Researcher: A phenylalanine sits on one helix of the target, with lysines and an aspartate nearby. The protein is a DAC domain-containing protein from Gammaproteobacteria, possibly just one domain of it, and the binder is a nanobody, numbered sequentially rather than by an antibody scheme.

The target sequence: MFLNVVIDKVNKGLPIGFTGLGIILIDEEIGSLPVSPLLSEIGFQSKLSDAKKIVDFLFSISNVTDERHDGFHIVSQKKGLSKISQYFSPTIPQDFNGTVFDVGARYRTAQYGSLYENVTSVIVVSQKGQISVAKDGCVELIVE

The starting nanobody: EVQLVESGGGLVQAGGSLRLSCVASGIIVEDHVMAWYRQPPGNERDWVATIVDDFISYADSVKGRFTVSRDNAKNTLYLQMNSLEPEDTATYYCWDVSEYIWGQGTLVTVSS

Modeller: That phenylalanine is the target's F57. Every structure and binding effect here is inferred by computation, not observed. Each mutant is built on the best design so far and compared with it.

Researcher: The binder's F55, in CDR2, lies against the target's F44, Q45 and F57. Should F55L be considered a gain-of-binding substitution?

Modeller: No, predicted binding is neutral, so F55 stays. Leucine keeps only the contact with the target's F57, which suggests that an aromatic ring is dispensable here.

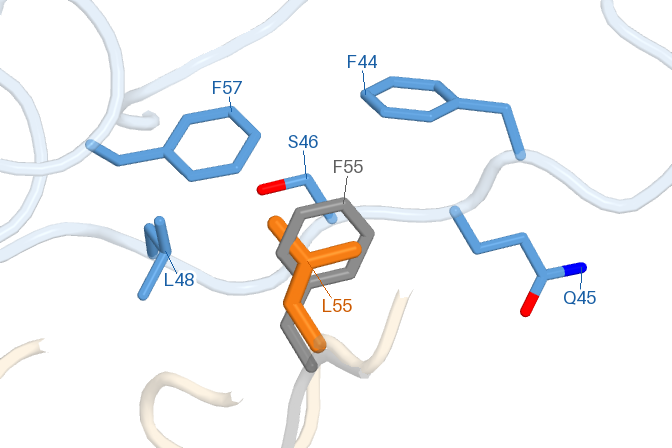
F55L beside the target's F44, Q45 and F57, with the old side chain gray, the new one orange and target residues blue. These views use one predicted model apiece and draw its polar contacts as dashes; the discussion ignores those that don't recur across predictions.

Researcher: The binder's S57, in CDR2, hydrogen-bonds to the target's R68. Before I order S57A, does it hurt binding?

Modeller: No, it is predicted to help, and this becomes the best design so far. Alanine rests on the target's F57, and the interface shifts. The binder's W47 leaves R68 for the target's I61 and N63, and its T50 gains a hydrogen bond to the target's S60. Nonpolar packing and this new seating probably outweigh the losses, which include the salt bridge from binder E99 to target K12.

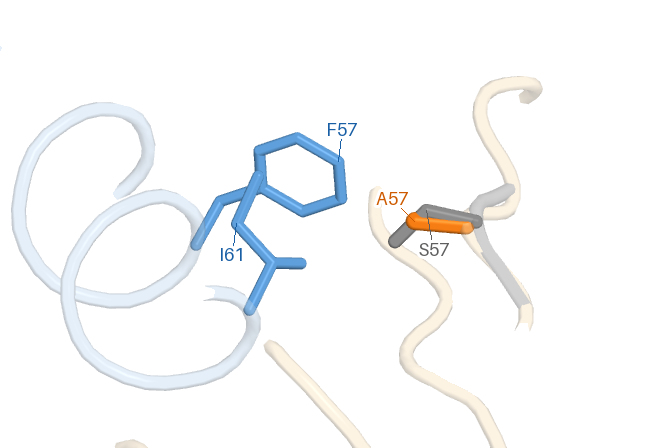
S57A near the target's F57 and I61, with the old binder laid onto the new pose.

Researcher: In CDR3, V97 packs against the target's D56 and S60, and its backbone hydrogen-bonds to the target's K9. Would swapping in V97Q be an upgrade?

Modeller: No, a large predicted downgrade, with no reliable binding arrangement. Although the neighbours are polar, the longer glutamine may not fit where compact valine does.

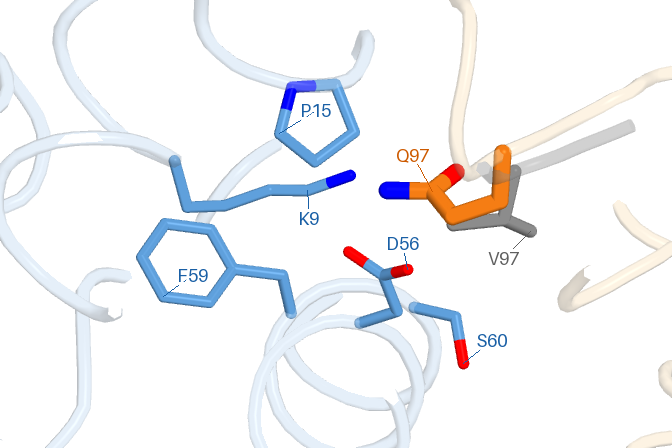
V97Q with the target's K9, D56 and S60.

Researcher: V52, in CDR2, touches the target's L48, K53 and F57. What would you anticipate from V52W?

Modeller: A steep decline in predicted binding. The mutant has no convincing placement on the target, probably because tryptophan is too bulky for the space between those residues.

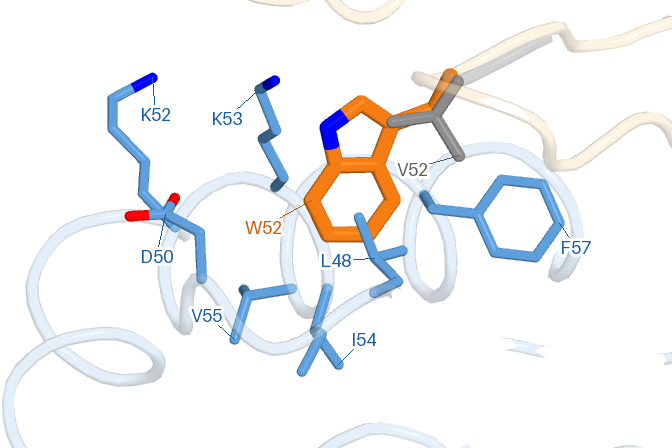
V52W laid onto the earlier design's pose, by the target's L48, K53 and F57.

Researcher: At that same valine, is the binder worse after V52P?

Modeller: Yes, it is expected to bind far worse, and its position is again uncertain. Proline is small and nonpolar, but it constrains the backbone and lacks an amide hydrogen, so it may distort CDR2.

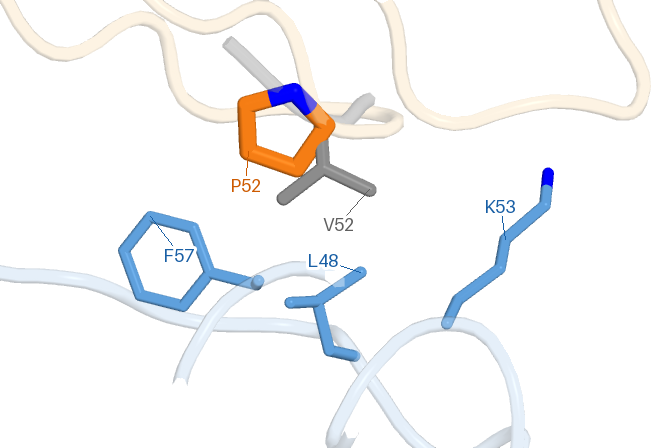
V52P with the target's L48, K53 and F57.

Researcher: D31, in CDR1, only grazes the target's K53. Is D31S worth synthesizing for tighter binding?

Modeller: No, it is predicted to bind much worse. Serine grazes K53 too, while contacts vanish elsewhere: binder W47 with target N63, T50's packing on target S60, and Y100's hydrogen bond to target K9. The local contacts don't explain this.

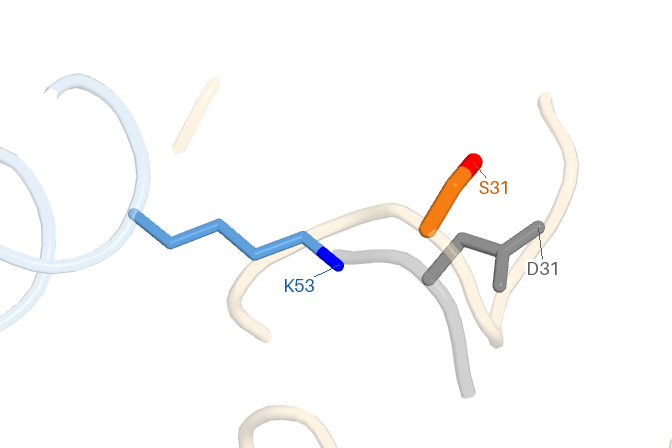
D31S near the target's K53.

Researcher: Y100, in CDR3, lies along the target's K9, K12 and G13, hydrogen-bonding to K9 and the G13 backbone. Does Y100H count as a gain of binding?

Modeller: Yes, a predicted gain, so the best design so far now carries S57A and Y100H. Histidine retains just the bond to G13. The binder's S98 gains a backbone hydrogen bond to the target's K52, and W47 reaches the target's V64. The smaller ring may let CDR3 settle more closely.

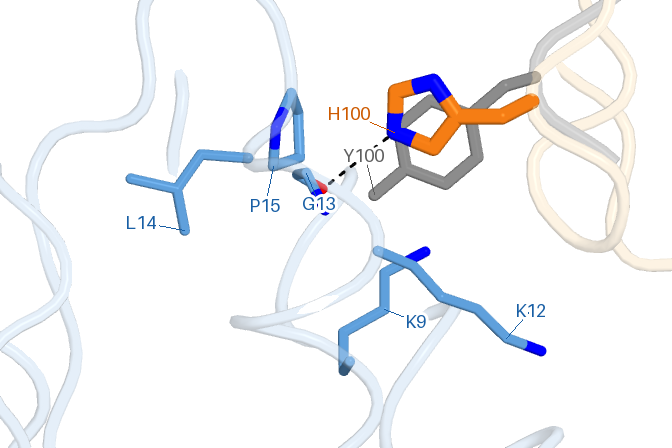
Y100H with the target's K9, K12, G13 and P15.

Researcher: Take that S98, with its backbone bond to the target's K52. Before S98T goes on the order sheet, does it hurt?

Modeller: No, it is essentially neutral in the prediction, and serine stays. Threonine only brushes the target's K12, K52 and D56, so that backbone bond may matter little by itself.

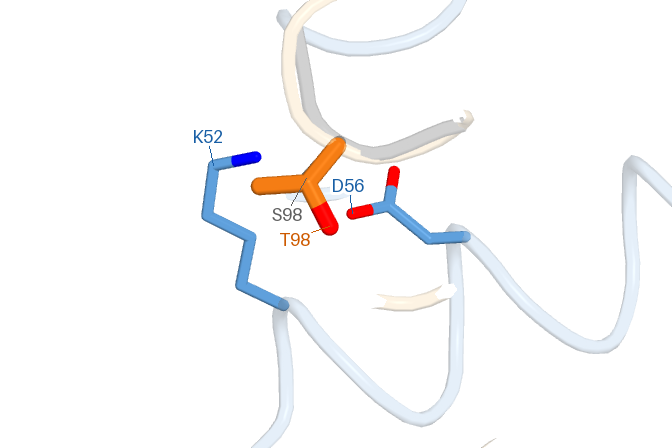
S98T beside the target's K52 and D56.

Researcher: The binder's H100 hydrogen-bonds to the target's G13 backbone. Suppose someone swapped in H100W. Is that an upgrade?

Modeller: No, a major downgrade in modelled binding. Tryptophan spreads over the target's G13, L14 and P15 but loses the hydrogen bond. Binder T50 also stops packing on target S60, and binder V52 on target F57. The large ring seems to gain loop contact at the expense of the helix.

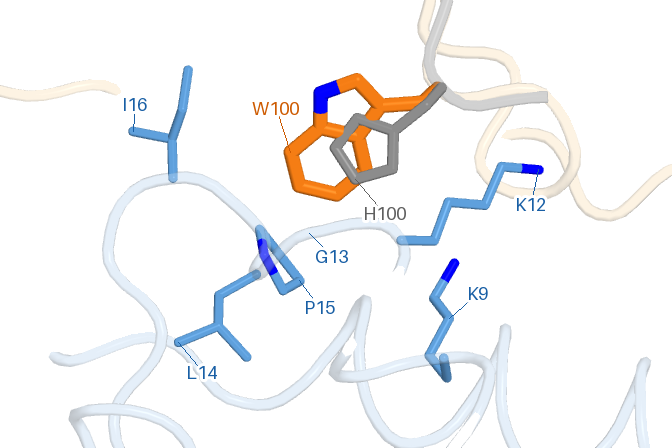
H100W with the target's G13, L14 and P15.

Researcher: Back to V52, nestled against the target's L48, K53 and F57. What would you expect from V52T?

Modeller: A large predicted decline. Threonine keeps L48 and F57 but loses K53, and the binder's D54 picks up the target's K47 and the L48 backbone. Threonine has nearly valine's shape, so the likely cost is putting a hydroxyl into a nonpolar contact.

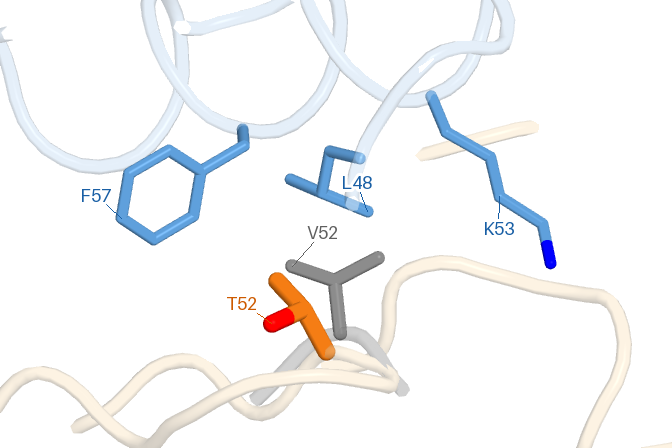
V52T among the target's L48, K53 and F57.

Researcher: T50, in CDR2, packs on the target's F57 and S60 and hydrogen-bonds to S60. Is the T50I mutant worse than the best design so far?

Modeller: Yes, far worse by prediction, and no dependable complex emerges. Isoleucine removes the hydroxyl and adds bulk, and either could spoil the fit at S60.

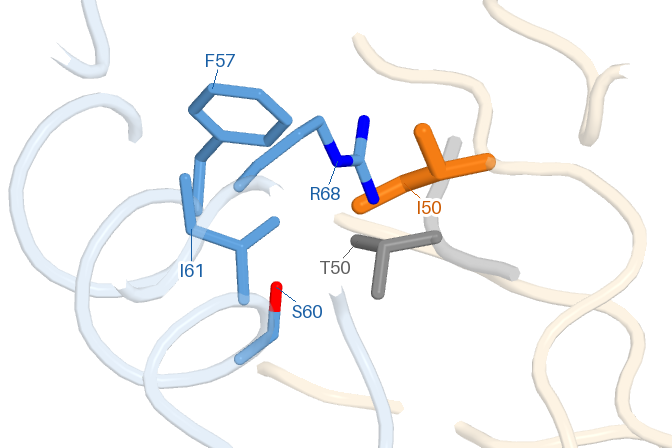
T50I with the target's F57, S60 and I61.

Researcher: V33, in CDR1, rests on the target's K53 and D56. Is V33R worth making if I want tighter binding?

Modeller: No, it is expected to bind much worse, with no credible docking position. Arginine could in principle pair with D56, but it is probably too long for the space, and it brings positive charge next to K53.

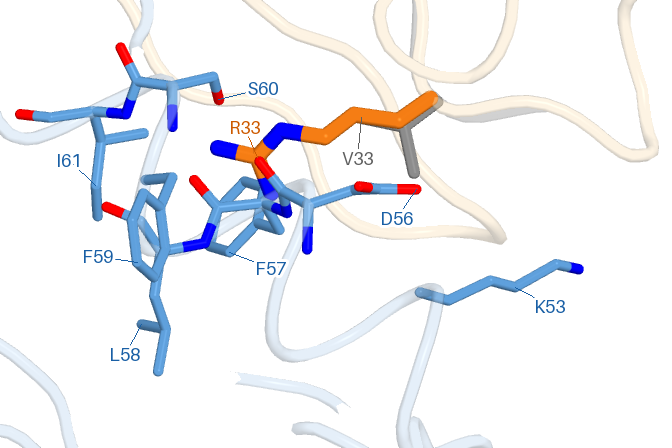
V33R laid onto the earlier design's pose, near the target's K53, D56 and F57.

Researcher: D31 still just skims the target's K53. Should D31Y be considered a gain-of-binding mutant?

Modeller: No, computed binding is about the same, so aspartate stays. Tyrosine also skims K53, and the new contacts are in the framework, such as binder Y37 to the target's S60 backbone. Since tyrosine is tolerated, lost charge alone cannot explain the serine result.

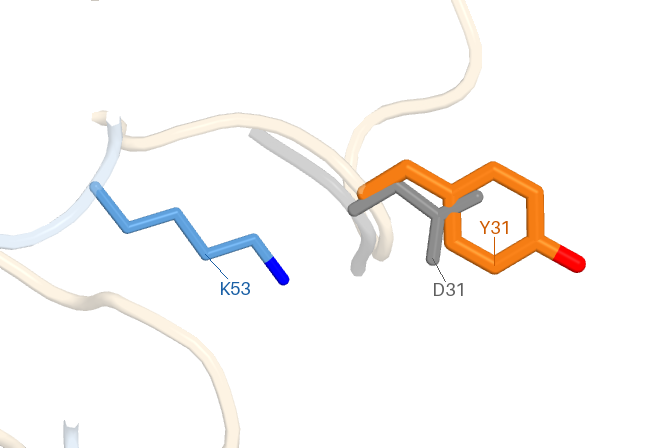
D31Y near the target's K53.

Researcher: Before I order V52R, replacing the valine that meets the target's L48, K53 and F57, does it hurt binding?

Modeller: Yes, predicted binding suffers badly, and the binder finds no clear resting place. A long, positive side chain likely suits neither the nonpolar patch nor the adjacent lysine.

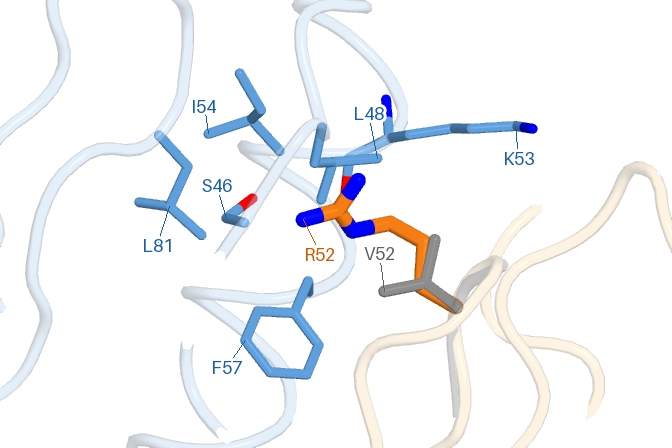
V52R laid onto the earlier design's pose, by the target's L48, K53 and F57.

Researcher: Would T50Q be an upgrade on the threonine that touches the target's F57 and bonds to its S60?

Modeller: No, a severe predicted downgrade, without a trustworthy pose. Glutamine can hydrogen-bond, but at a longer reach. Taken with isoleucine, this suggests the position needs a short side chain with its hydroxyl close to S60.

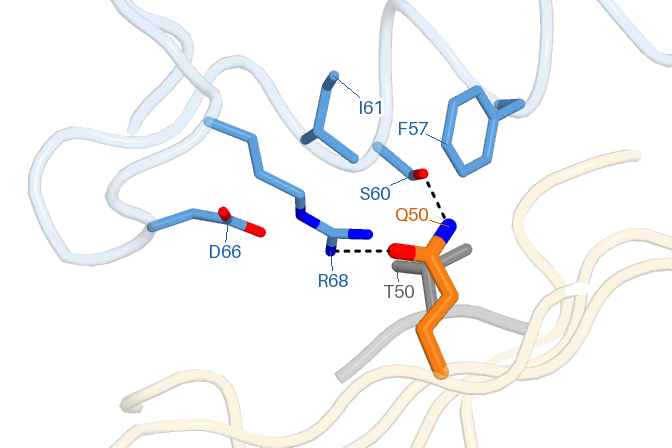
T50Q with the target's F57, S60 and R68.

Researcher: And what would you anticipate from V52N, against the target's L48, K53 and F57?

Modeller: A sharp decline in the prediction, with the binding mode unresolved. Asparagine is modest in size but polar, which supports the inference that this spot needs both valine's shape and its nonpolar surface.

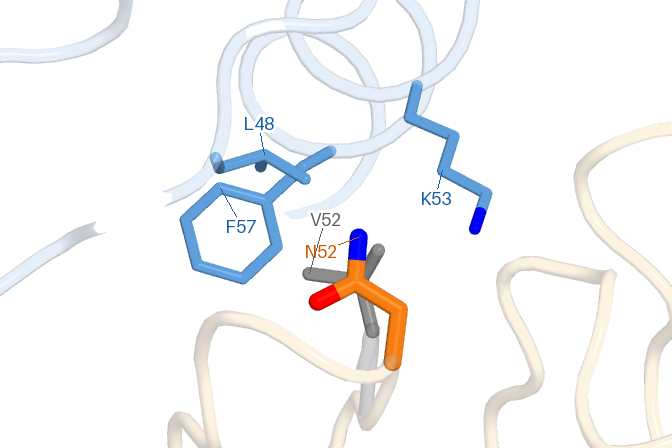
V52N with the target's L48, K53 and F57.

Researcher: In the best design so far, the binder's F55 now touches the target's Q45 and S46. Is this binder worse after F55L?

Modeller: No, it is predicted to bind better, and the substitution is kept. Leucine packs against the target's F44 and F57, though binder W47 loses target V64. Nonpolar partners probably suit this position better than polar ones. The same substitution was neutral before S57A and Y100H, so its value appears to depend on how the binder sits.

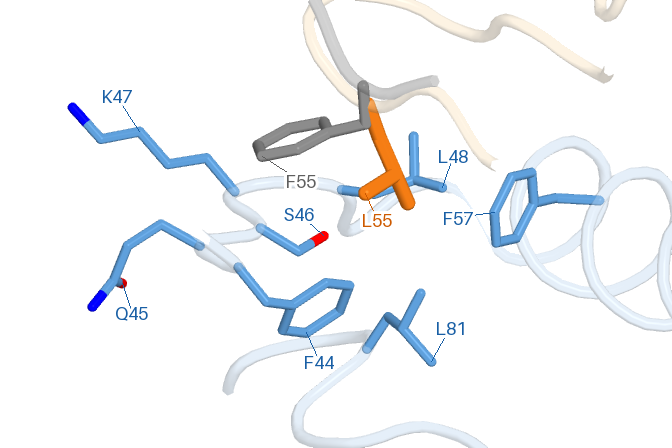
F55L with the target's F44, Q45, S46 and F57.

Researcher: Which design comes out best overall?

Modeller: The one with F55L, S57A and Y100H. It is predicted to bind far better than the start, with a confidently modelled interface.

Its sequence: EVQLVESGGGLVQAGGSLRLSCVASGIIVEDHVMAWYRQPPGNERDWVATIVDDLIAYADSVKGRFTVSRDNAKNTLYLQMNSLEPEDTATYYCWDVSEHIWGQGTLVTVSS

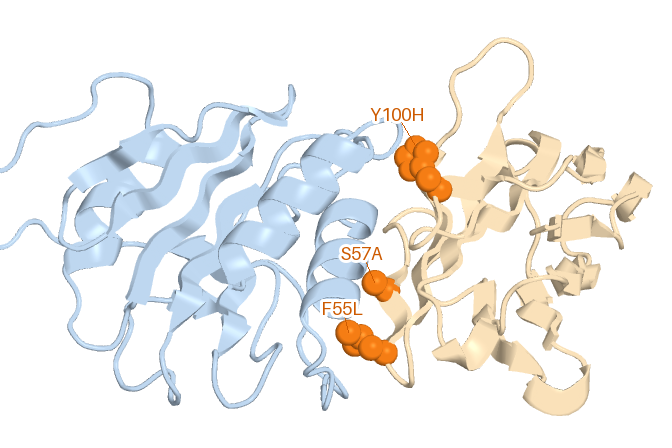
The whole final complex, with the target pale blue, the binder pale orange and side chains that differ from the start as orange spheres.

Researcher: So what does this target want from a binder?

Modeller: The predictions favor close packing around the target's F57 by modest side chains from CDR2: valine at 52, leucine at 55, alanine at 57, and threonine at 50, which also hydrogen-bonds to the target's S60. Along the same helix they favor compact valines at binder positions 33 and 97, both against the target's D56. Around this core, binder D53 forms a salt bridge with target K53, and framework W47 covers target I61 and N63. In CDR3, backbone hydrogen bonds reach the target's K9, K12 and K52, position 98 accepts serine or threonine, and position 100 does best with histidine, the smallest ring tried, beside the target's G13.

The predictions argue against long side chains at binder positions 33, 50 and 97, isoleucine at 50, tryptophan at 100, and serine at 31. At 52 they disfavor bulk, polarity and proline alike. They favor a snug fit to the helix over extra contact from larger side chains.